Q: A leucine lies among charged residues on a helical face of the target, an ester cyclase from Nocardia. The target sequence is: MQQEQNKATFKLLHDVVGTGDTELISKTIHEITQPDAILNVPFPVDHPGAAGLEQIMRAFVTGYPDIKLDVVDMIAEGDKVVGRTVVTGTNDGAFLGRPATGKAVRYNEIFIMRFTDGRIAEVWGVADTLTQLIQLGVVTL

The starting minibinder, 84 residues long, is: SKKDILKPFNFIIPGKDEDGNEAIIPFRKPSKEDKKKLFELQEEFKEDGQVKITKERLEEMKKYAPNAILLVKKDGKVKAYDLN

The two are predicted to dock like this:
């Protein structure tokens, strides 16, 4: 069923990033993402579509070479999938213009993806960036 | 009529390997006939709602998968295997 394939595509995106293989990541993202996909995301992007999503995932792989994106919950309704992902990794590379801290992170994110013809057409979501930045020592409450 | 212009160019089978590790097999642009076969195998190989990917079952799926890869997640680490 298309909802089950949409959930599988959501999971594939997160699993392929966990390989750390940037060529495979790029190829997979461009195969599963519309070139004009709308990215309503809490990360800086310079491009719409697959290119923008690739930029984001490359930034994470650079900053966290051991990144894990564990999809722990998914709900499908109509043409949308909502997923909760636990992000873990060690900040051993530069991330979004900040030098590596060497510190580990573990935080949640929740993203909604709308699919057309089995490919990602629109993304919304939030990440627990406050927890991430506290763990990195960038923010102190 | 269906709009075939923007067909899904992937068919993806999530499951678990023989050791219980999460696994996923994205099939790149299978033919219509191969996609039908892969869907049938996916349903045949389900155990408790989840595909069990054994060595024998993988060999069967590979017959319809000229461009497939296997991703296996073990201890949070994901490794990719080319199935060609």
């Amino acid at each position: 069923m298309q909802q089950e394939q949409n959930k599988a595509t959501f999971k594939l995106l997160h699993d392929v990033v966990g390989t750390g293989d940037t060529e495979l990541i790029s190829k997979t993202i461009h195969e599963i993402t519309q070139p004009d996909a709308i990215l309503n995301v809490p990360f800086p992007v310079d491009h719409p579509g697959a290119a923008g999503l690739e930029q984001i995932m490359r930034a994470f792989v650079t900053g966290y070479p051991d990144i894990k994106l564990d999809v722990v919950d998914m709900i499908a309704e109509g043409d949308k999938v909502v997923g909760r992902t636990v992000v873990t990794g060690t900040n051993d590379g530069a991330f979004l213009g900040r030098p590596a801290t060497g510190k580990a992170v573990r935080y949640n994110e929740i993203f909604i993806m709308r699919f057309t013809d089995g490919r990602i057409a629109e993304v919304w979501g939030v990440a627990d960036t406050l927890t991430q930045l506290i763990q990195l020592g960038v923010v102190t409450l | 009529s269906k709009k075939d212009i923007l067909k899904p160019f992937n068919f993806i089978i999530p499951g678990k390997d023989e050791d219980g590790n999460e696994a996923i097999i994205p099939f790149r642009k299978p033919s219509k006939e191969d996609k039908k076969k892969l869907f049938e195998l996916q349903e045949e190989f389900k155990e408790d709602g989840q595909v069990k990917i054994t060595k024998e079952r993988l060999e069967e799926m590979k017959k319809y998968a000229p461009n497939a890869i296997l991703l296996v997640k073990k201890d949070g680490k994901v490794k990719a295997y080319d199935l060609n």

How do they meet?

A: Every structure and outcome here is computed, not measured. That leucine, target L12, touches binder I12 in strand 1 and binder I24 and P26 in strand 2. Around it, binder E22 forms a salt bridge with target K11, binder R28 with target E31, and binder K73 with target D15 and D70.

Q: Take the best binder so far as the baseline. How would a variant with I12Y/K73M compare?

A: Its predicted affinity is far lower, and no reliable complex emerges. Binder I12 normally rests against target A8, T9 and L12, and methionine cannot make K73's salt bridges. Either mutation could be responsible.

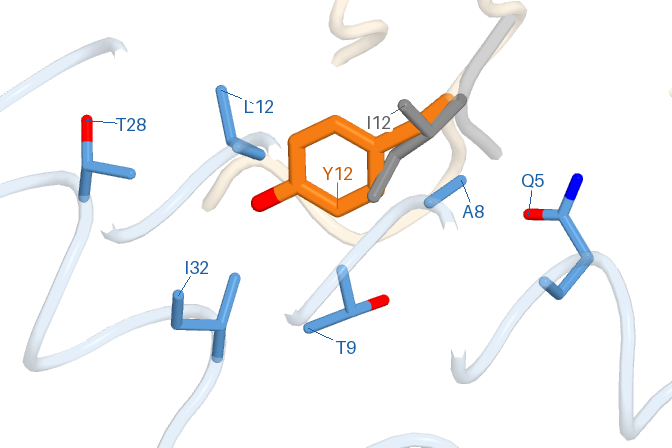
I12Y laid onto the earlier pose, with the old side chain gray, the new one orange, and target residues including A8, T9 and L12 blue. Only one of the repeated predictions is pictured each time, with dashes for its possible hydrogen bonds; the text follows the consensus of the predictions, so the two can differ.

Q: If P8Q/K16Y were made, would binding suffer?

A: No, predicted binding improves, and this becomes the baseline. In a binder loop, P8 has no steady partner, whereas Q8 hydrogen-bonds to target Q2 and touches target Q5. Binder position 16 makes no lasting contact either way, so the glutamine is the likelier contributor, though it is not isolated.

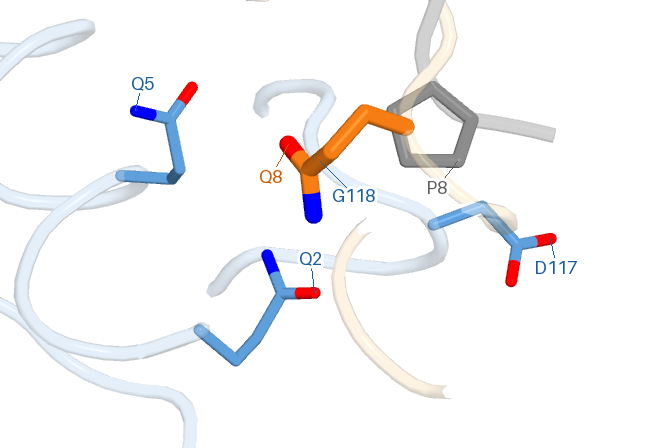
P8Q beside target Q2, Q5, D117 and G118.

Q: True or false: I12M/F39R strengthens binding.

A: False; modelled binding is far weaker, with no dependable pose. The binder trades branched I12 for a flexible chain, and gains a charge where F39, in helix 2, meets target M1. The effects cannot be separated.

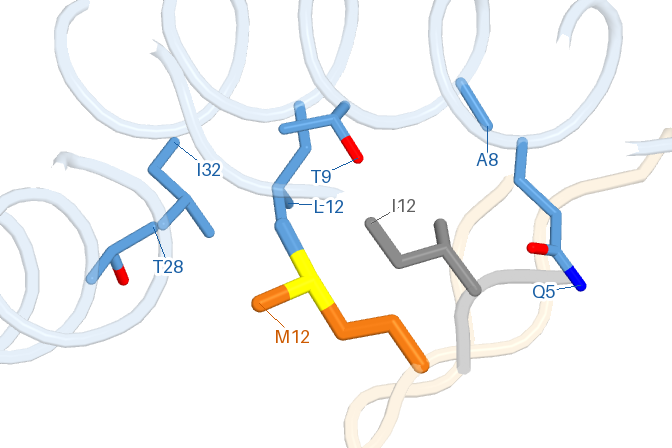
I12M near target Q5, A8, T9 and L12.

Q: Does Q8K/L71I leave affinity intact?

A: Yes, predicted affinity is about the same, so the baseline stays. Binder K8 loses the contacts with target Q2 and Q5, while I71, in strand 3, keeps target V16 but not D15. A new backbone hydrogen bond from binder G76 to target K68 may compensate.

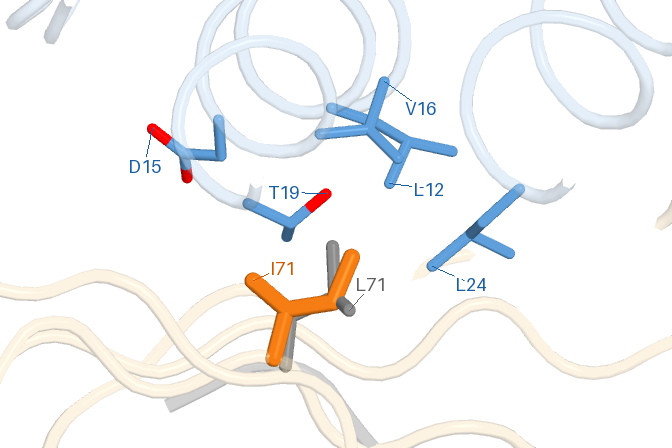
L71I near target L12, D15 and V16.

Q: Imagine the baseline with F9P/V78T. How does it compare?

A: Predicted affinity is higher, and both mutations carry forward. The loop proline keeps target R119 but gives up E31. Threonine, in strand 4, keeps target G18 and T19 but leaves D15. Proline might stiffen the loop, but the contacts do not explain the gain.

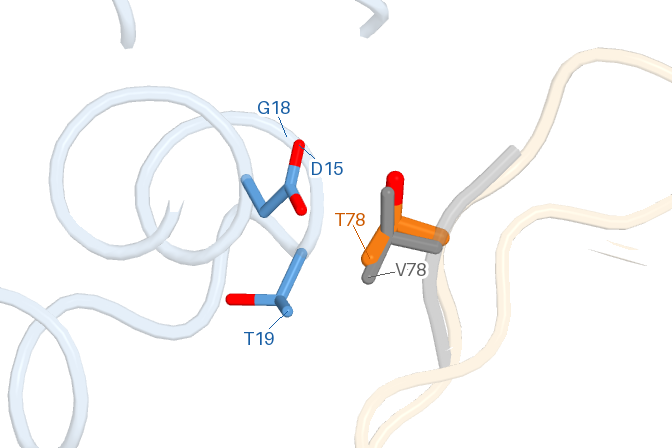
V78T beside target D15, G18 and T19.

Q: Would binding suffer with F39A/L71M?

A: No, it is expected to hold steady, and neither mutation is kept. Alanine nearly loses target M1, while methionine leaves target D15 and reaches L12, T19 and L24 as well as V16. A loss and a gain may cancel.

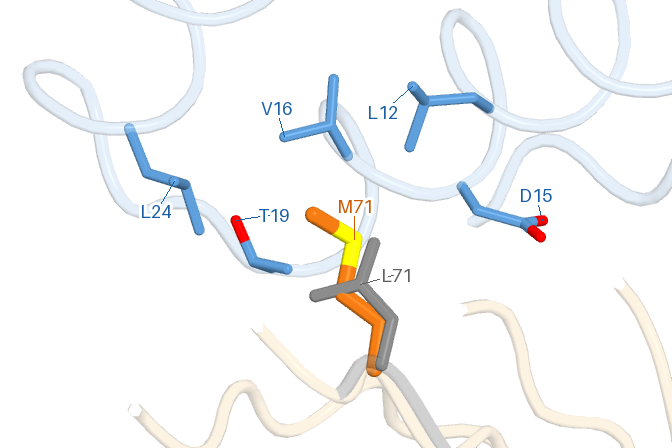
L71M among target L12, V16, T19 and L24.

Q: True or false: R28N/G76P tightens binding.

A: False; predicted binding falls sharply, and the binder cannot be placed with confidence. Asparagine cannot reproduce the salt bridge from R28, in strand 2, to target E31. Binder G76 only grazes target K68, but proline could strain its loop.

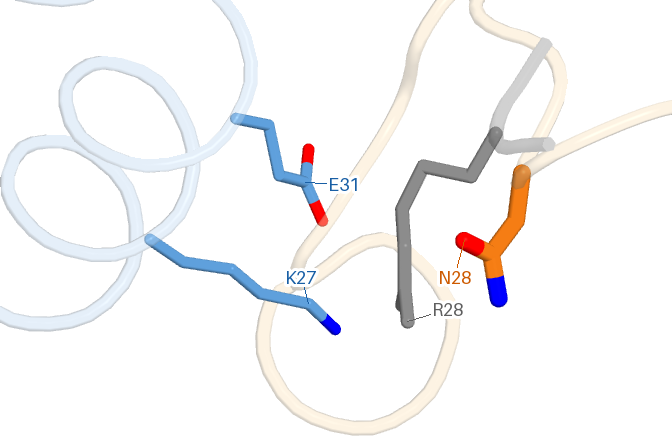
R28N laid onto the earlier pose, with target K27 and E31.

Q: Is affinity preserved with S1P/D4S?

A: Yes, as modelled, and the baseline stands. Binder S1 only brushes target M1 and Q2, and proline has no steady contact. Binder position 4 skims target Q2 before and after, so there seems little to lose.

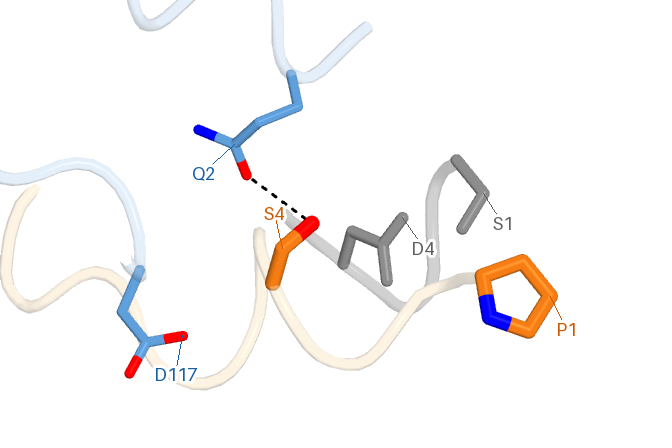
S1P and D4S with target Q2 and D117.

Q: Suppose only P26F changes. What happens to affinity?

A: It is predicted to rise, making this the new baseline. Binder P26 touches just target L12, whereas the phenylalanine also reaches T28, E31 and I32. The ring probably covers nonpolar surface that proline leaves open. Binder N10 also gains a hydrogen bond to the backbone of target E31.

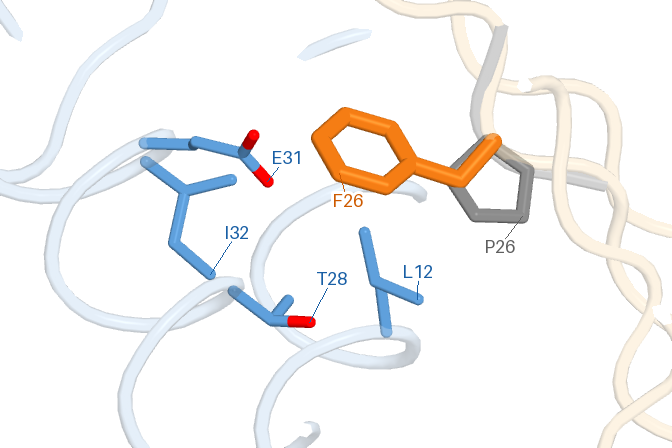
P26F with target L12, T28, E31 and I32.

Q: If I12Y/F26R were made, would binding suffer?

A: Yes, severely, in the prediction. Arginine forms a salt bridge with target E31 but abandons L12, T28 and I32. Tyrosine retains the backbone hydrogen bond to target Q5 but loses T9. The new charge pair apparently cannot repay the disturbed packing.

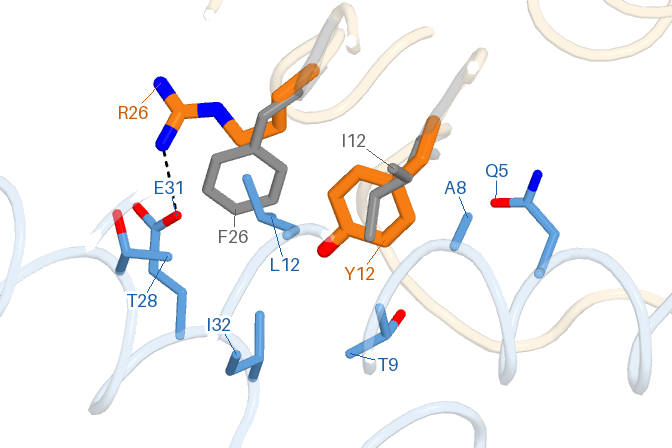
I12Y and F26R with target Q5, T9, L12, E31 and I32.

Q: True or false: N10Q strengthens binding.

A: False; computed binding is essentially unchanged, so N10 stays in strand 1. The longer amide exchanges a hydrogen bond to target E31's backbone for bonds to target T9 and the G118 backbone. Such bonds compete with water, which may limit their value.

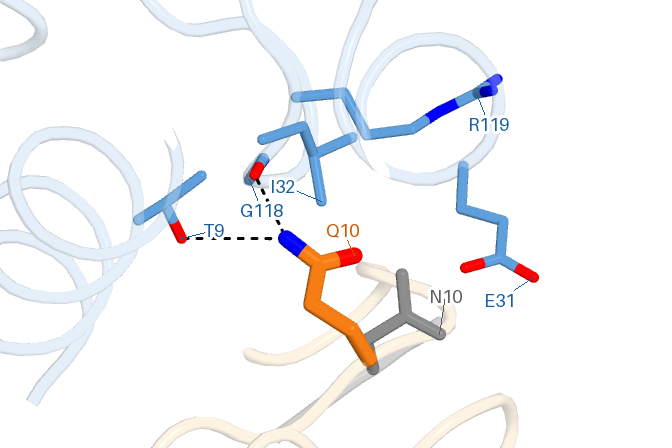
N10Q among target T9, E31, I32 and G118.

Q: Does I12S/Q42M leave affinity intact?

A: No, predicted affinity drops. Serine preserves the backbone bond to target Q5 but loses A8, T9 and L12. Binder position 42, in helix 2, hardly reaches the target in either form, so lost nonpolar contact is the likelier cause.

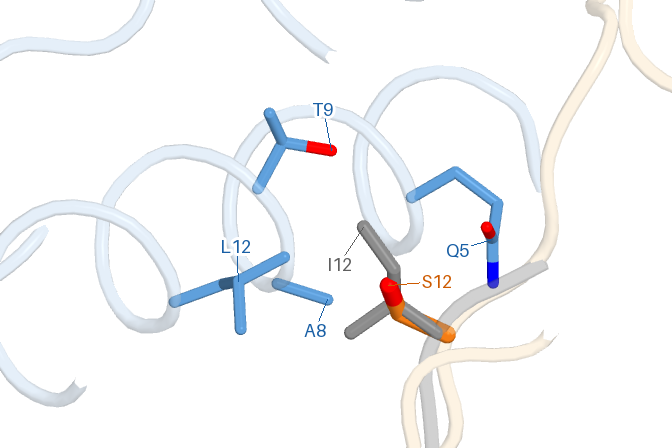
I12S with target Q5, A8, T9 and L12.

Q: How would a variant differing only by I5D compare?

A: Its predicted affinity is comparable, and it is not adopted. Binder I5, in helix 1, leans on target M1, while aspartate finds no steady partner. That contact appears dispensable.

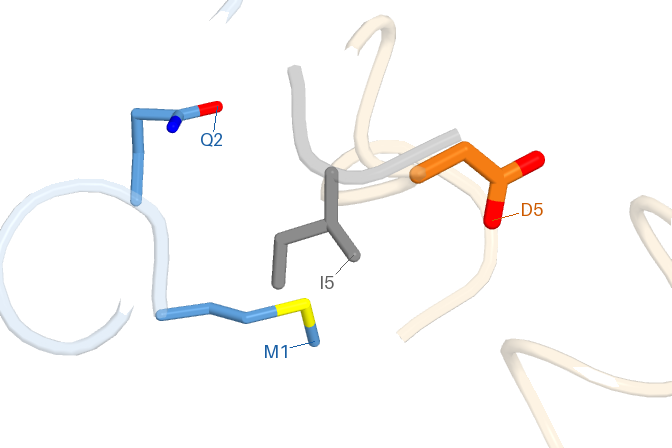
I5D near target M1 and Q2.

Q: Would L71D hurt binding?

A: Yes, modelled binding weakens. The leucine lies against target D15 and V16. Aspartate touches target L12 but loses V16 and puts a negative charge beside D15. Repulsion and poorer nonpolar contact probably both contribute.

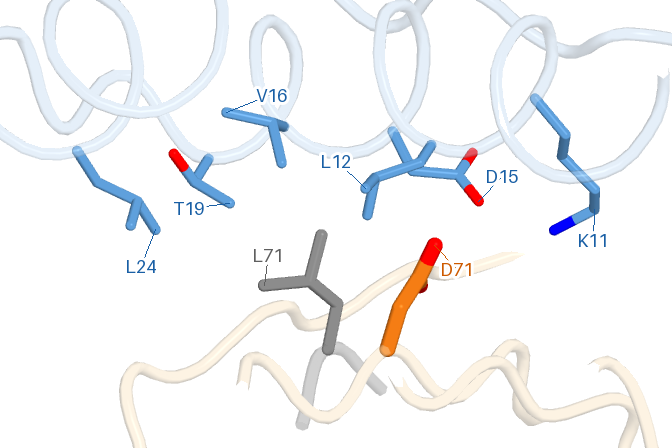
L71D with target L12, D15 and V16.

Q: True or false: I12W/F39N improves binding.

A: False; it is predicted to be far weaker, with no trustworthy arrangement of the chains. Tryptophan may be too bulky for isoleucine's place against target A8, T9 and L12, although the binder also loses the ring that touches target M1.

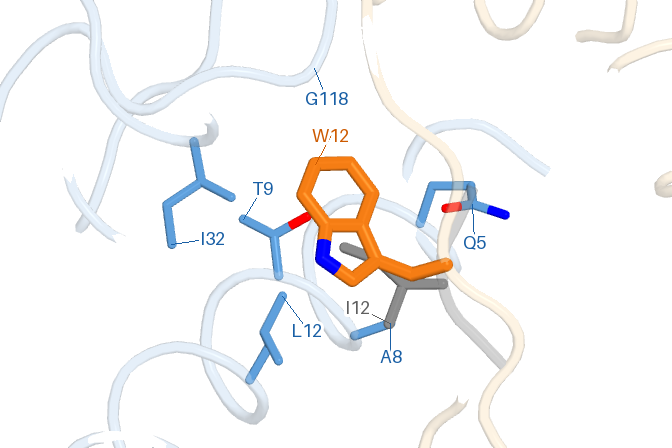
I12W near target A8, T9, L12 and I32.

Q: Does affinity hold with I5V/T78S?

A: Yes, it is computed to stay level, leaving the baseline unchanged. Valine keeps target M1 and adds Q2 and Q5. Serine keeps target G18 and T19 and hydrogen-bonds to the D15 backbone. These extra contacts bring no evident gain.

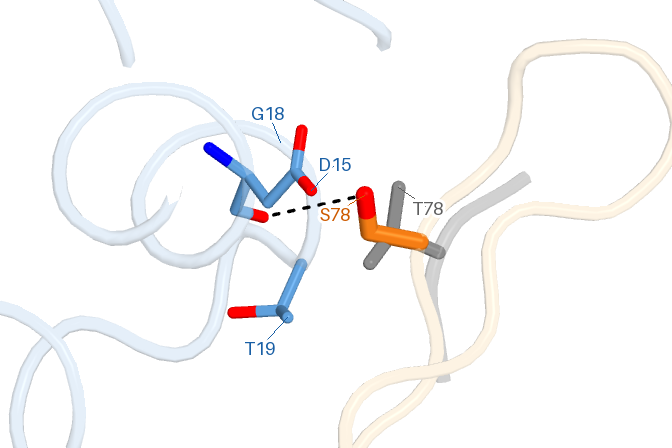
T78S beside target D15, G18 and T19.

Q: Picture F11Y alone. How does affinity compare?

A: It is predicted to be similar, so F11 remains in strand 1. Both rings touch target Q5, and tyrosine's loss of target M1 seems to cost little.

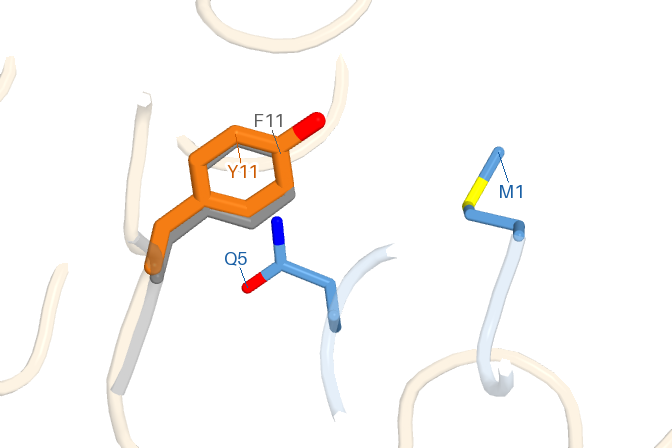
F11Y with target M1 and Q5.

Q: If F26M/F27P were made, would binding suffer?

A: No, it is expected to hold steady, and the baseline stays. Methionine keeps target L12 and E31 while losing T28 and I32, so a flexible nonpolar chain may suffice. Binder position 27 has no stable target contact either way.

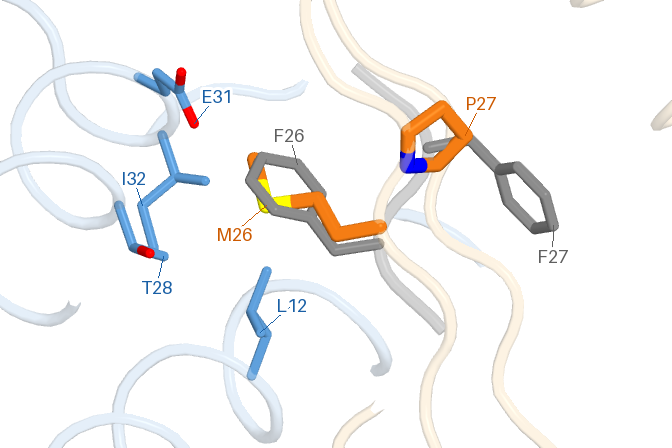
F26M and F27P with target L12, T28, E31 and I32.

Q: Which design is best overall?

A: The one carrying P8Q/F9P/K16Y/P26F/V78T, predicted to bind far better than the start, with a confidently modelled interface: SKKDILKQPNFIIPGYDEDGNEAIIFFRKPSKEDKKKLFELQEEFKEDGQVKITKERLEEMKKYAPNAILLVKKDGKTKAYDLN

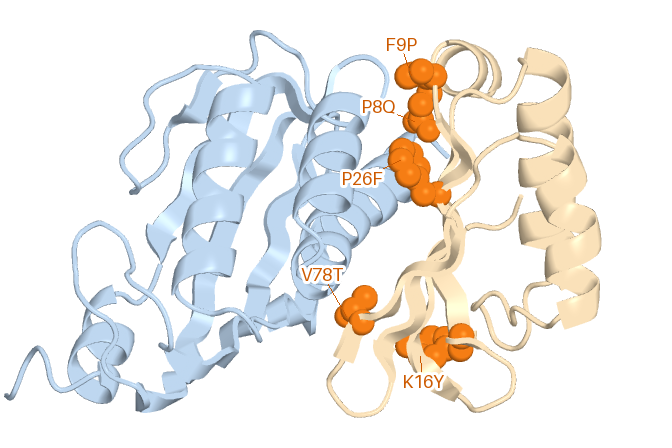
The final complex, with the target pale blue, the binder pale orange, and side chains that differ from the start as orange spheres.

Q: What does this target want from a binder?

A: The predictions favor nonpolar cover on and around target L12. At binder position 12, they favor isoleucine against target A8, T9 and L12. Every variant replacing it fares worse, though each carries a second mutation. Binder position 26 suits a large nonpolar side chain, with phenylalanine giving the only gain traced to a single mutation. Binder position 71 suits leucine, isoleucine or methionine against target V16.

Around that center, the favored design keeps binder E22, R28 and K73 paired with opposite charges. Binder Q8, P9, Y16 and T78 arrive in favorable pairs, so their individual worth is uncertain, while binder positions 1, 4, 5, 10 and 11 tolerate the mutations tried. The predictions argue against a negative charge beside target D15 and, less directly, against resizing binder I12, placing arginine at binder position 26, or removing the existing salt bridges.